Researcher: The target is a bacterial adenylate kinase: MTVFVAGVHGVGKTHLCQQYASAFPVLHESASSLIQRERTQTAWSLDKRVVDVNDNQNALFRAVRRIALEGDSLLLDGHFVLISESAEFIKLDVQVFESLGLRGVVLLEASPEVIVSRLEKRDYSKSAVNIEGFIKAERNNAENICGALGLNLEILYEPDFEEFSRAVLSMFNSVNREW

The starting binder is this nanobody: QVQLVESGGGPVEAGGSLRLSCAASGRTSSILGLAWFRQAPGKEREFLSVLYNAYGSPSIADSVKGRFTMSRDPAKITVYLQMNGLKPEDTAVYYCAARTTPNGARYTDPEAYDDWGQGTQVTVSS

A model of the two together, with the target as the first chain:
Amino acid sequence: MTVFVAGVHGVGKTHLCQQYASAFPVLHESASSLIQRERTQTAWSLDKRVVDVNDNQNALFRAVRRIALEGDSLLLDGHFVLISESAEFIKLDVQVFESLGLRGVVLLEASPEVIVSRLEKRDYSKSAVNIEGFIKAERNNAENICGALGLNLEILYEPDFEEFSRAVLSMFNSVNREW
Amino acid sequence: QVQLVESGGGPVEAGGSLRLSCAASGRTSSILGLAWFRQAPGKEREFLSVLYNAYGSPSIADSVKGRFTMSRDPAKITVYLQMNGLKPEDTAVYYCAARTTPNGARYTDPEAYDDWGQGTQVTVSS
Repeated sequence: MTVFVAGVHGVGKTHLCQQYASAFPVLHESASSLIQRERTQTAWSLDKRVVDVNDNQNALFRAVRRIALEGDSLLLDGHFVLISESAEFIKLDVQVFESLGLRGVVLLEASPEVIVSRLEKRDYSKSAVNIEGFIKAERNNAENICGALGLNLEILYEPDFEEFSRAVLSMFNSVNREW
Repeated sequence: QVQLVESGGGPVEAGGSLRLSCAASGRTSSILGLAWFRQAPGKEREFLSVLYNAYGSPSIADSVKGRFTMSRDPAKITVYLQMNGLKPEDTAVYYCAARTTPNGARYTDPEAYDDWGQGTQVTVSS
């Protein structure tokens, strides 16, 4: 079972996911970490100049499928939109998310001021990206993909841990199991 | 509030088996998960197992894995702890606990749980 947690960098996504995985018996992974680990495992036979987006999507699919086959529940954090080297927004395609077998999506949002403050603490001094535009692009692509796939989407604005946890628990229990 | 009542404790010889029951009542719709703990004399409460509605499978502490199993009654709000191969060091008061609020405590910590039963004594003789 996999629940996807989305949001722009600086929204607090990693902290809430780590806190959740400490409190409940689930795995937490970032999509970028899974891709990197999976590609490192197979990079021996490939040219170092691989720029294939399909290769990253295949790596993510393999890693998520392996976790699911082992019977683990996965809280996967990532993005619906990436930023290119030229500061352009790259929308991820619906096929990326369709292959993951998601139970649902929790999208985290925060004010641009909160995001900027958190990025400055992390020394992202050259991150003068259009934060409002990035938030809008992330939300729009999340809504489009979830609509196309029939996935439940819950958007949380600056949630506390209890709010976040209830949303995630609800997504995992999407088959309406009751006591 | 959730009320929890444990039963099935008592004396048992080493190598024997017991099945504990925990019946839940009250605001049972608020239950996120039900857990078993035990407390031996002079020791702190020890996590044994938990079943969350969201995840379907119990998480069992390594110290009792292979000997203890947890299950639920599909018709009642009741969970069981099946204890096999009992040893004198399993002598303790066994508690049922309900998590009704997602707080930041680890699911293995007593602080994660909001409501507790009275406990049932298990005494394993050598």

How does it sit?

Modeller: All structures and outcomes here are computed predictions, not measurements. Numbering is sequential along each chain, not an antibody scheme.

Binder Tyr52 and Tyr55 in CDR2 and Tyr107 in CDR3 gather around the target's Phe24–Pro25 loop. Binder Pro102 lies against the helix bearing target Glu162, Ser165 and Arg166. The target's terminal Trp179 nestles among CDR1, CDR2 and framework side chains. This design is our first baseline.

Researcher: What do p.Tyr52Val and p.Asn53Pro do in CDR2?

Modeller: Tyr52 rests on target Phe24 and Pro25, while Asn53 touches target Trp179 and hydrogen-bonds to the Arg177 backbone. Predicted affinity falls sharply. The mutant has no reliable pose, but valine may be too short to cover the loop.

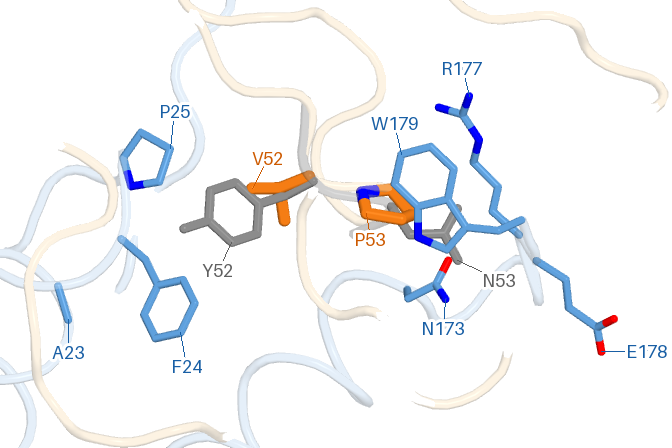
Mutations p.Tyr52Val and p.Asn53Pro overlaid on the baseline pose near target Phe24 and Trp179, with old side chains gray, new ones orange and target residues blue. Each close-up shows one of several predicted models, with close polar atoms joined by dashes; the description keeps to bonds found in a majority of the models.

Researcher: And p.Gly104Pro with p.Arg106Pro in CDR3?

Modeller: Gly104 grazes target Ala23 and Phe161, and Arg106 grazes target Ser22 and Ala23. Predicted affinity falls steeply. Pro104 meets Phe161, but binder Arg72 loses its hydrogen bond to target Glu178. Two prolines may overconstrain CDR3.

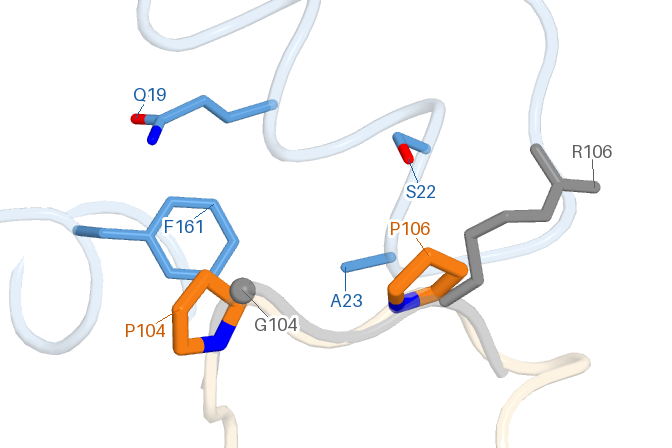
Mutations p.Gly104Pro and p.Arg106Pro near target Ser22, Ala23 and Phe161.

Researcher: What about p.Asn103Glu and p.Tyr107Ile?

Modeller: Asn103 skims target Ala23 and Phe161. Tyr107 covers target Ala23 through Pro25, with a backbone hydrogen bond to Ala23. There is a large fall in predicted affinity. The pose becomes uncertain, possibly for want of the aromatic ring.

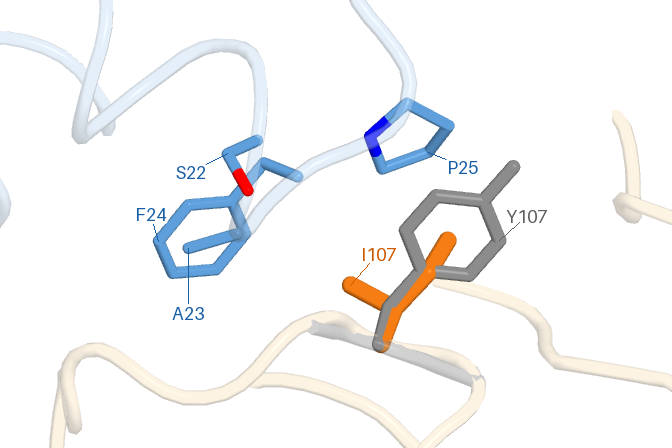
Mutation p.Tyr107Ile overlaid on the baseline pose near target Ala23, Phe24 and Pro25.

Researcher: How about p.Asn53Pro with p.Gly104Val?

Modeller: Asn53 holds the target's tail, and Gly104 hardly reaches target Phe161. Predicted affinity rises, making this the baseline. Pro53 keeps contact with target Trp179, Val104 presses on Phe161, and binder Ala54 gains target Asn173. Added packing may outweigh the lost hydrogen bonds to target Arg177 and Glu178. Since Pro53 is tolerated here, Val52 looks the likelier problem earlier.

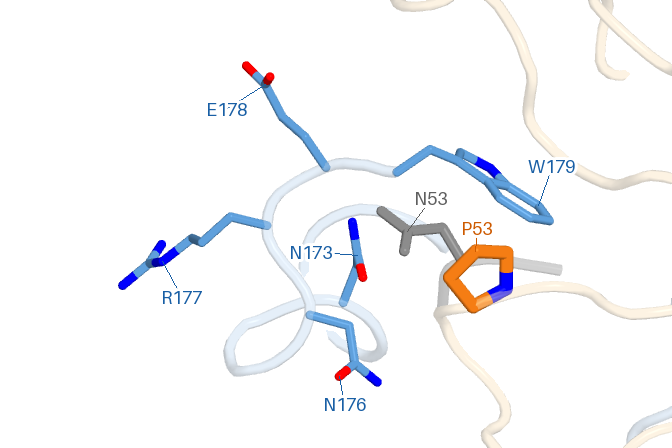
Mutation p.Asn53Pro beside target Arg177 and Trp179.

Researcher: What follows from p.Arg99Asp and p.Asn103Gln?

Modeller: In CDR3, Arg99 touches target Phe24 and hydrogen-bonds to the Ala23 backbone; Asn103 is peripheral. Predicted affinity falls. Both replacements only brush the target, and short aspartate cannot donate arginine's hydrogen bond, a plausible cost.

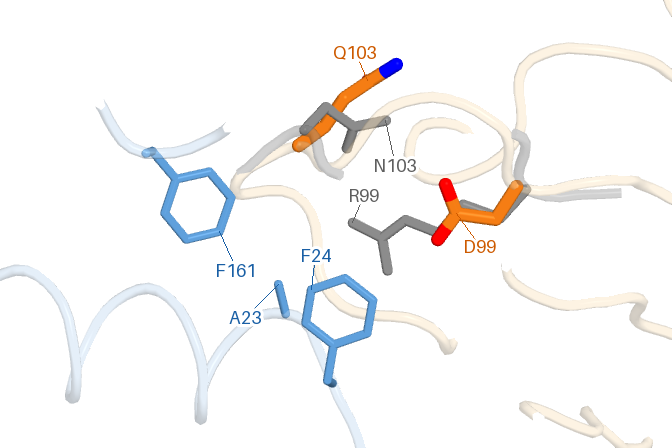
Mutations p.Arg99Asp and p.Asn103Gln near target Ala23, Phe24 and Phe161.

Researcher: And p.Tyr55Asn with p.Thr100Pro?

Modeller: Tyr55 hydrogen-bonds to target Tyr20 in a hydrophobic patch including Phe24, Val26, Leu169 and Phe172. Binder Thr100 has no stable contact. Predicted affinity falls heavily. Asn55 scarcely reaches the patch, Pro100 adds no contact, and binder Pro102 leaves target Phe24. The patch probably needs a large nonpolar group.

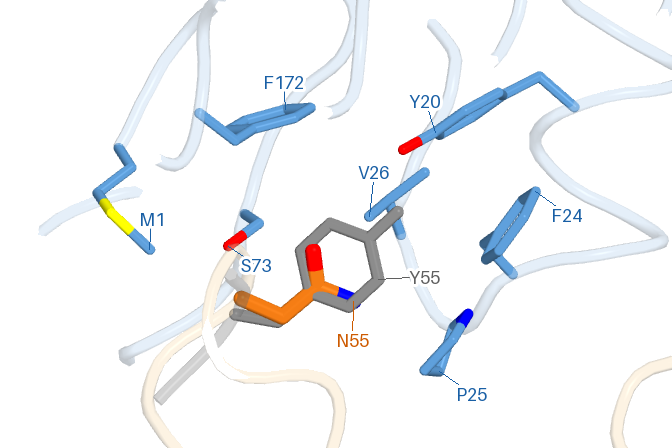
Mutation p.Tyr55Asn near target Tyr20, Val26 and Phe172.

Researcher: What of p.Thr100Ser and p.Tyr107Asn?

Modeller: Thr100 stands clear, while Tyr107 covers the target's Phe24 loop. This mutant's predicted affinity falls. Ser100 grazes target Arg166. Asn107 keeps the backbone bond but loses the packing, and binder Ser59 leaves target Pro25, suggesting the ring itself matters.

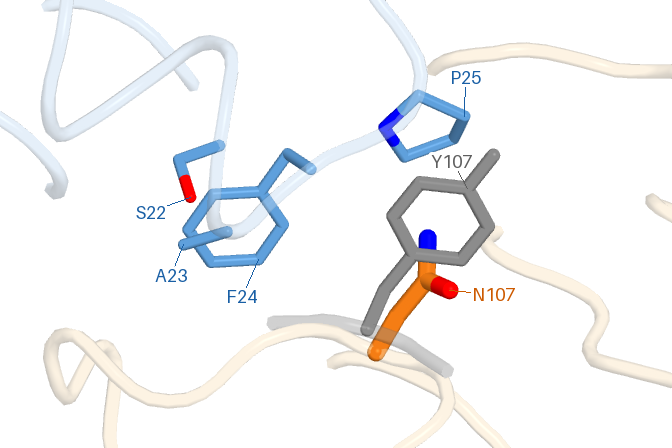
Mutation p.Tyr107Asn beside target Ala23, Phe24 and Pro25.

Researcher: How do p.Pro53Trp and p.Ala54Gln fare?

Modeller: Pro53 touches target Trp179, and Ala54 touches target Phe172 and Asn173. Predicted affinity falls. Gln54 trades Phe172 for target Leu169. Trp53 still meets Trp179, but binder Leu51 and Val79 lose it, so extra bulk may disturb that pocket.

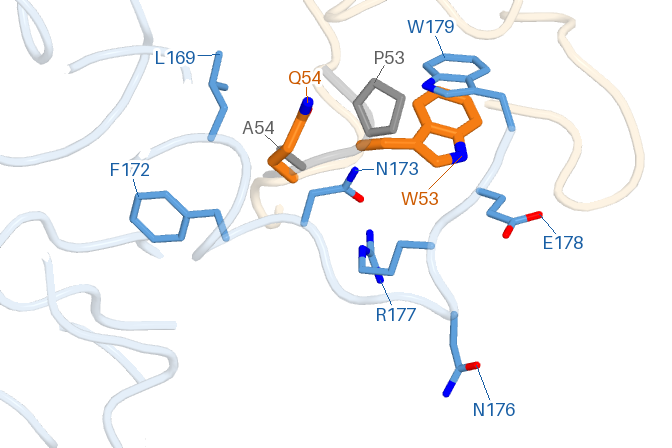
Mutations p.Pro53Trp and p.Ala54Gln near target Asn173 and Trp179.

Researcher: And p.Tyr52Leu with p.Val104Phe?

Modeller: Tyr52 lies on target Phe24 and Pro25, and Val104 on target Phe161. Predicted affinity falls sharply. Both replacements keep those partners, so the contacts leave this unexplained.

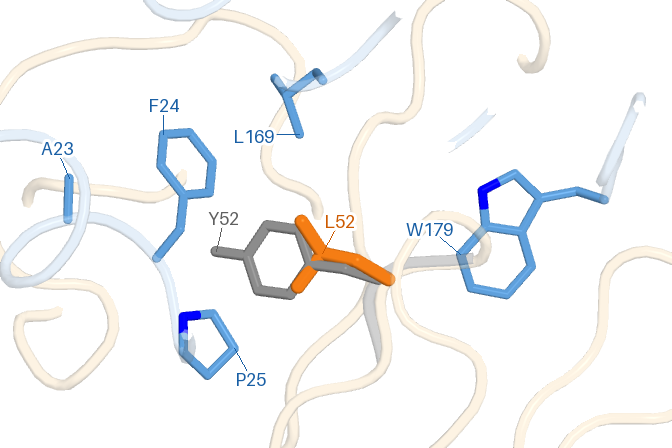
Mutation p.Tyr52Leu beside target Phe24 and Pro25.

Researcher: What about p.Gly33Ser and p.Tyr52His?

Modeller: Gly33 in CDR1 brushes target Trp179, and Tyr52 covers the target's Phe24 loop. Predicted affinity falls a long way. Ser33 has no lasting contact, His52 shifts to target Leu169, and although binder Leu32 gains Phe24, packing is lost elsewhere. Tyrosine may help align the whole interface.

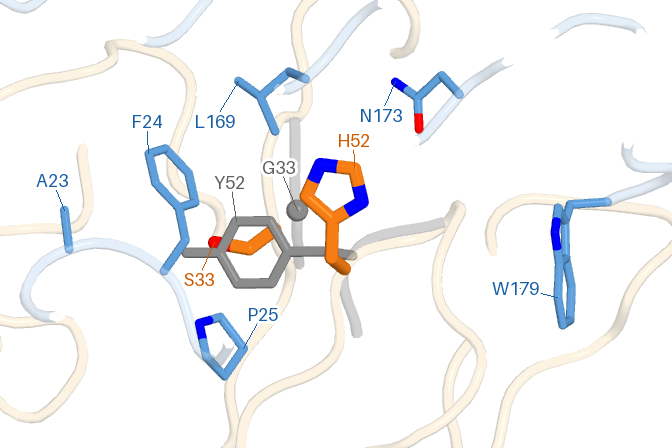
Mutations p.Gly33Ser and p.Tyr52His near target Phe24, Leu169 and Trp179.

Researcher: And p.Pro53Lys with p.Tyr107Arg?

Modeller: Pro53 sits against target Trp179, and Tyr107 against target Ala23 through Pro25. Predicted affinity falls steeply. No dependable pose emerges; flexible, charged side chains probably suit these nonpolar surfaces poorly.

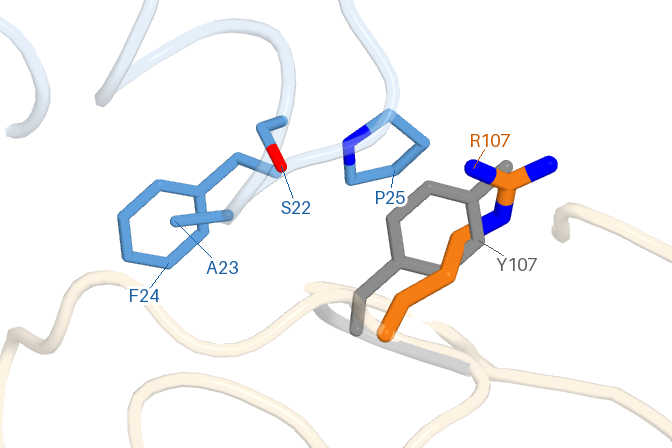
Mutation p.Tyr107Arg overlaid on the baseline pose near target Phe24 and Pro25.

Researcher: What happens with p.Pro53Tyr and p.Pro102Asp?

Modeller: Pro53 contacts target Trp179, and Pro102 contacts target Phe24, Glu162, Ser165 and Arg166. The fall in predicted affinity is large. Tyr53 adds hydrogen bonds along the target's tail, while Asp102 bonds to Ser165 but gives up the packing. That loss, with a negative charge near Glu162, may outweigh the new bonds.

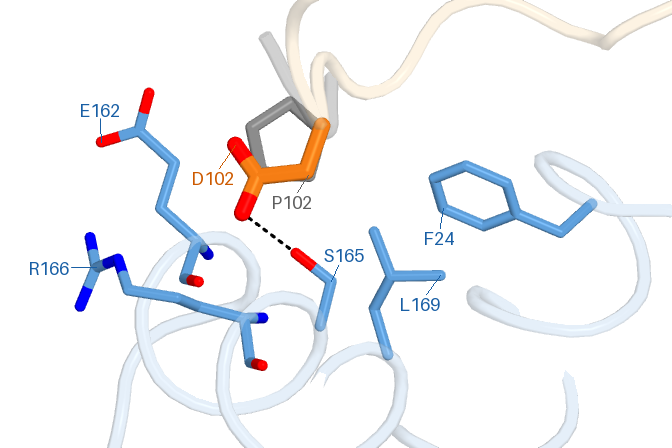
Mutation p.Pro102Asp near target Phe24, Glu162 and Ser165.

Researcher: How about p.Tyr55Phe with p.Gly56Asp?

Modeller: Tyr55 fills the hydrophobic patch and bonds to target Tyr20; Gly56 has no steady partner. Predicted affinity rises, and this mutant becomes the baseline. Phe55 keeps most of the packing, and its backbone bonds to target Arg177. Asp56 touches target Met1 and forms a salt bridge with Arg177. The hydroxyl seems dispensable, though either mutation could drive the gain.

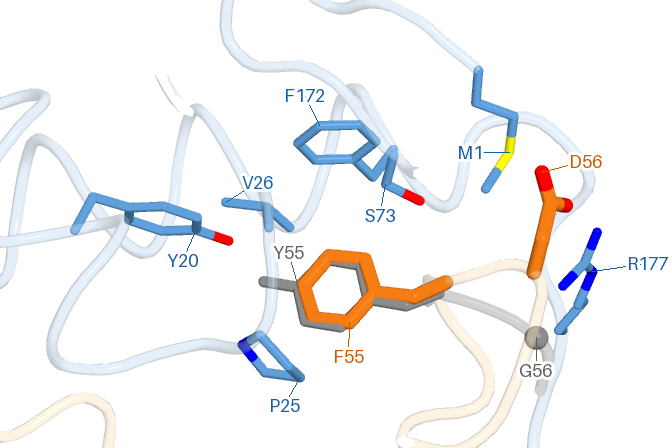
Mutations p.Tyr55Phe and p.Gly56Asp near target Met1, Tyr20 and Arg177.

Researcher: And p.Leu32Tyr with p.Val104Trp?

Modeller: Leu32 in CDR1 touches target Leu169, and Val104 touches target Phe161. Predicted affinity falls heavily. Tyr32 adds a hydrogen bond to target Arg166, but Trp104 moves to target His15 and Gln19, and binder Pro102 loses target Phe24. The larger rings may displace CDR3.

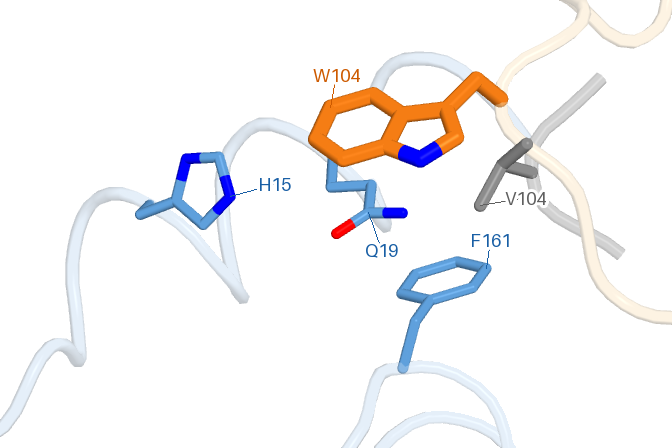
Mutation p.Val104Trp near target His15, Gln19 and Phe161.

Researcher: What do p.Phe55Tyr and p.Val104Pro do?

Modeller: Phe55 occupies the hydrophobic patch, and Val104 rests on target Phe161. Here predicted affinity falls. Tyr55 regains its bond to target Tyr20 but loses target Leu169 and Arg177, while Pro104 keeps Phe161. Those losses or a stiffer CDR3 could be responsible.

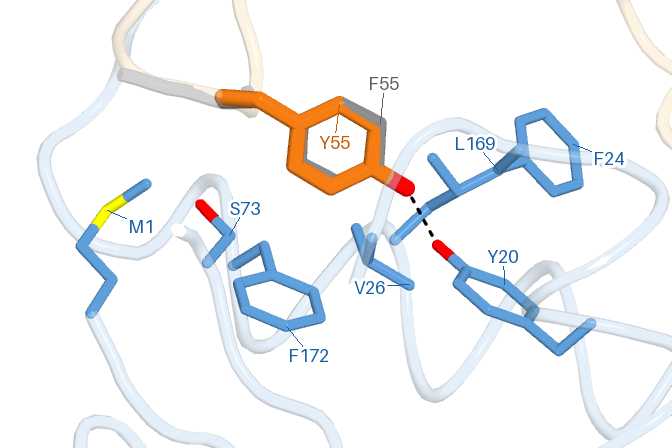
Mutation p.Phe55Tyr near target Tyr20, Leu169 and Phe172.

Researcher: And p.Asp56Met with p.Val104Trp?

Modeller: Asp56 engages target Met1 and Arg177, and Val104 meets target Phe161. Predicted affinity falls. The Met1 and Phe161 contacts survive, but neutral methionine cannot form the salt bridge. That may contribute, as may tryptophan's bulk.

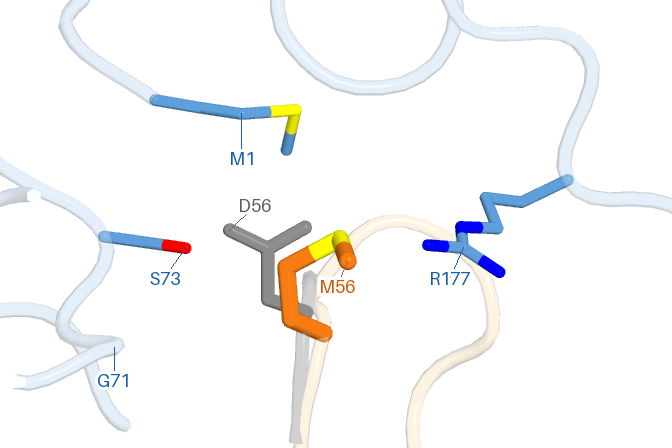
Mutation p.Asp56Met beside target Met1 and Arg177.

Researcher: What about p.Ser57Lys and p.Pro102Leu?

Modeller: Ser57 in CDR2 grazes target Gly71, and Pro102 spans target Phe24 and the Glu162 helix. Predicted affinity rises, giving a new baseline. Lys57 lies on Gly71, hydrogen-bonds to the target's Glu70 backbone and forms a salt bridge with target Asp72. Leu102 keeps proline's partners, though binder Leu32 loses target Leu169. Pairing with the acidic edge probably helps, but leucine may contribute too.

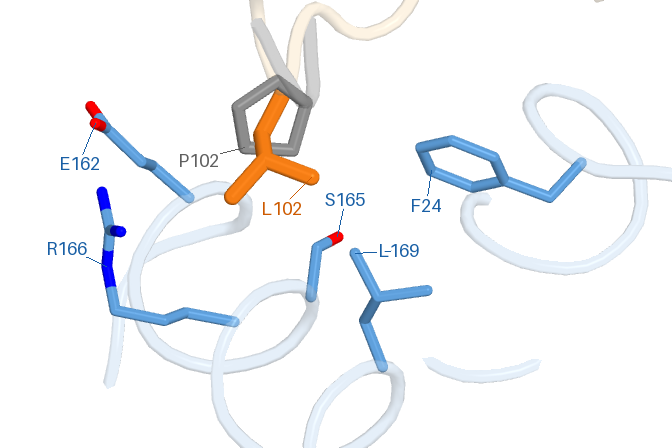
Mutation p.Pro102Leu near target Phe24, Glu162 and Arg166.

Researcher: Which design is best overall?

Modeller: The one carrying p.Asn53Pro, p.Tyr55Phe, p.Gly56Asp, p.Ser57Lys, p.Pro102Leu and p.Gly104Val. Its interface is confidently modelled, and its predicted affinity is far above the start's.

Its sequence is: QVQLVESGGGPVEAGGSLRLSCAASGRTSSILGLAWFRQAPGKEREFLSVLYPAFDKPSIADSVKGRFTMSRDPAKITVYLQMNGLKPEDTAVYYCAARTTLNVARYTDPEAYDDWGQGTQVTVSS

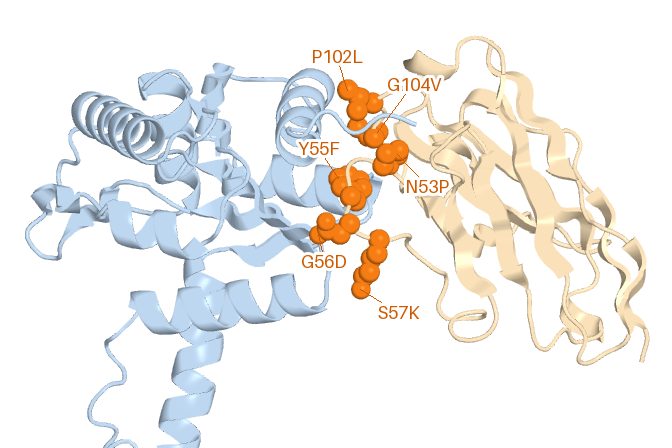
The final complex, with the target pale blue, the binder pale orange and side chains differing from the start as orange spheres.

Researcher: What does this target want from a binder?

Modeller: Mutations come in pairs, so individual preferences are inferred. The predictions favor aromatic rings at binder positions 52, 55 and 107 around target Phe24 and Pro25, with binder Arg99 bonding to the nearby backbone. They favor compact proline at 53, leaving room for target Trp179 among binder Ile31, Leu34, Leu51, Ile77 and Val79. CDR3 does best with a nonpolar residue at 102 and valine at 104 against target Phe161.

At the rim, they favor binder Lys57 opposite target Asp72, and binder Asp56, which in the final complex bonds to the backbone of target Met1 instead of pairing with target Arg177. They disfavor replacing the central rings with smaller or charged groups, adding bulk at 53 or 104, placing aspartate at 99 or 102, and trading nonpolar packing for extra hydrogen bonds.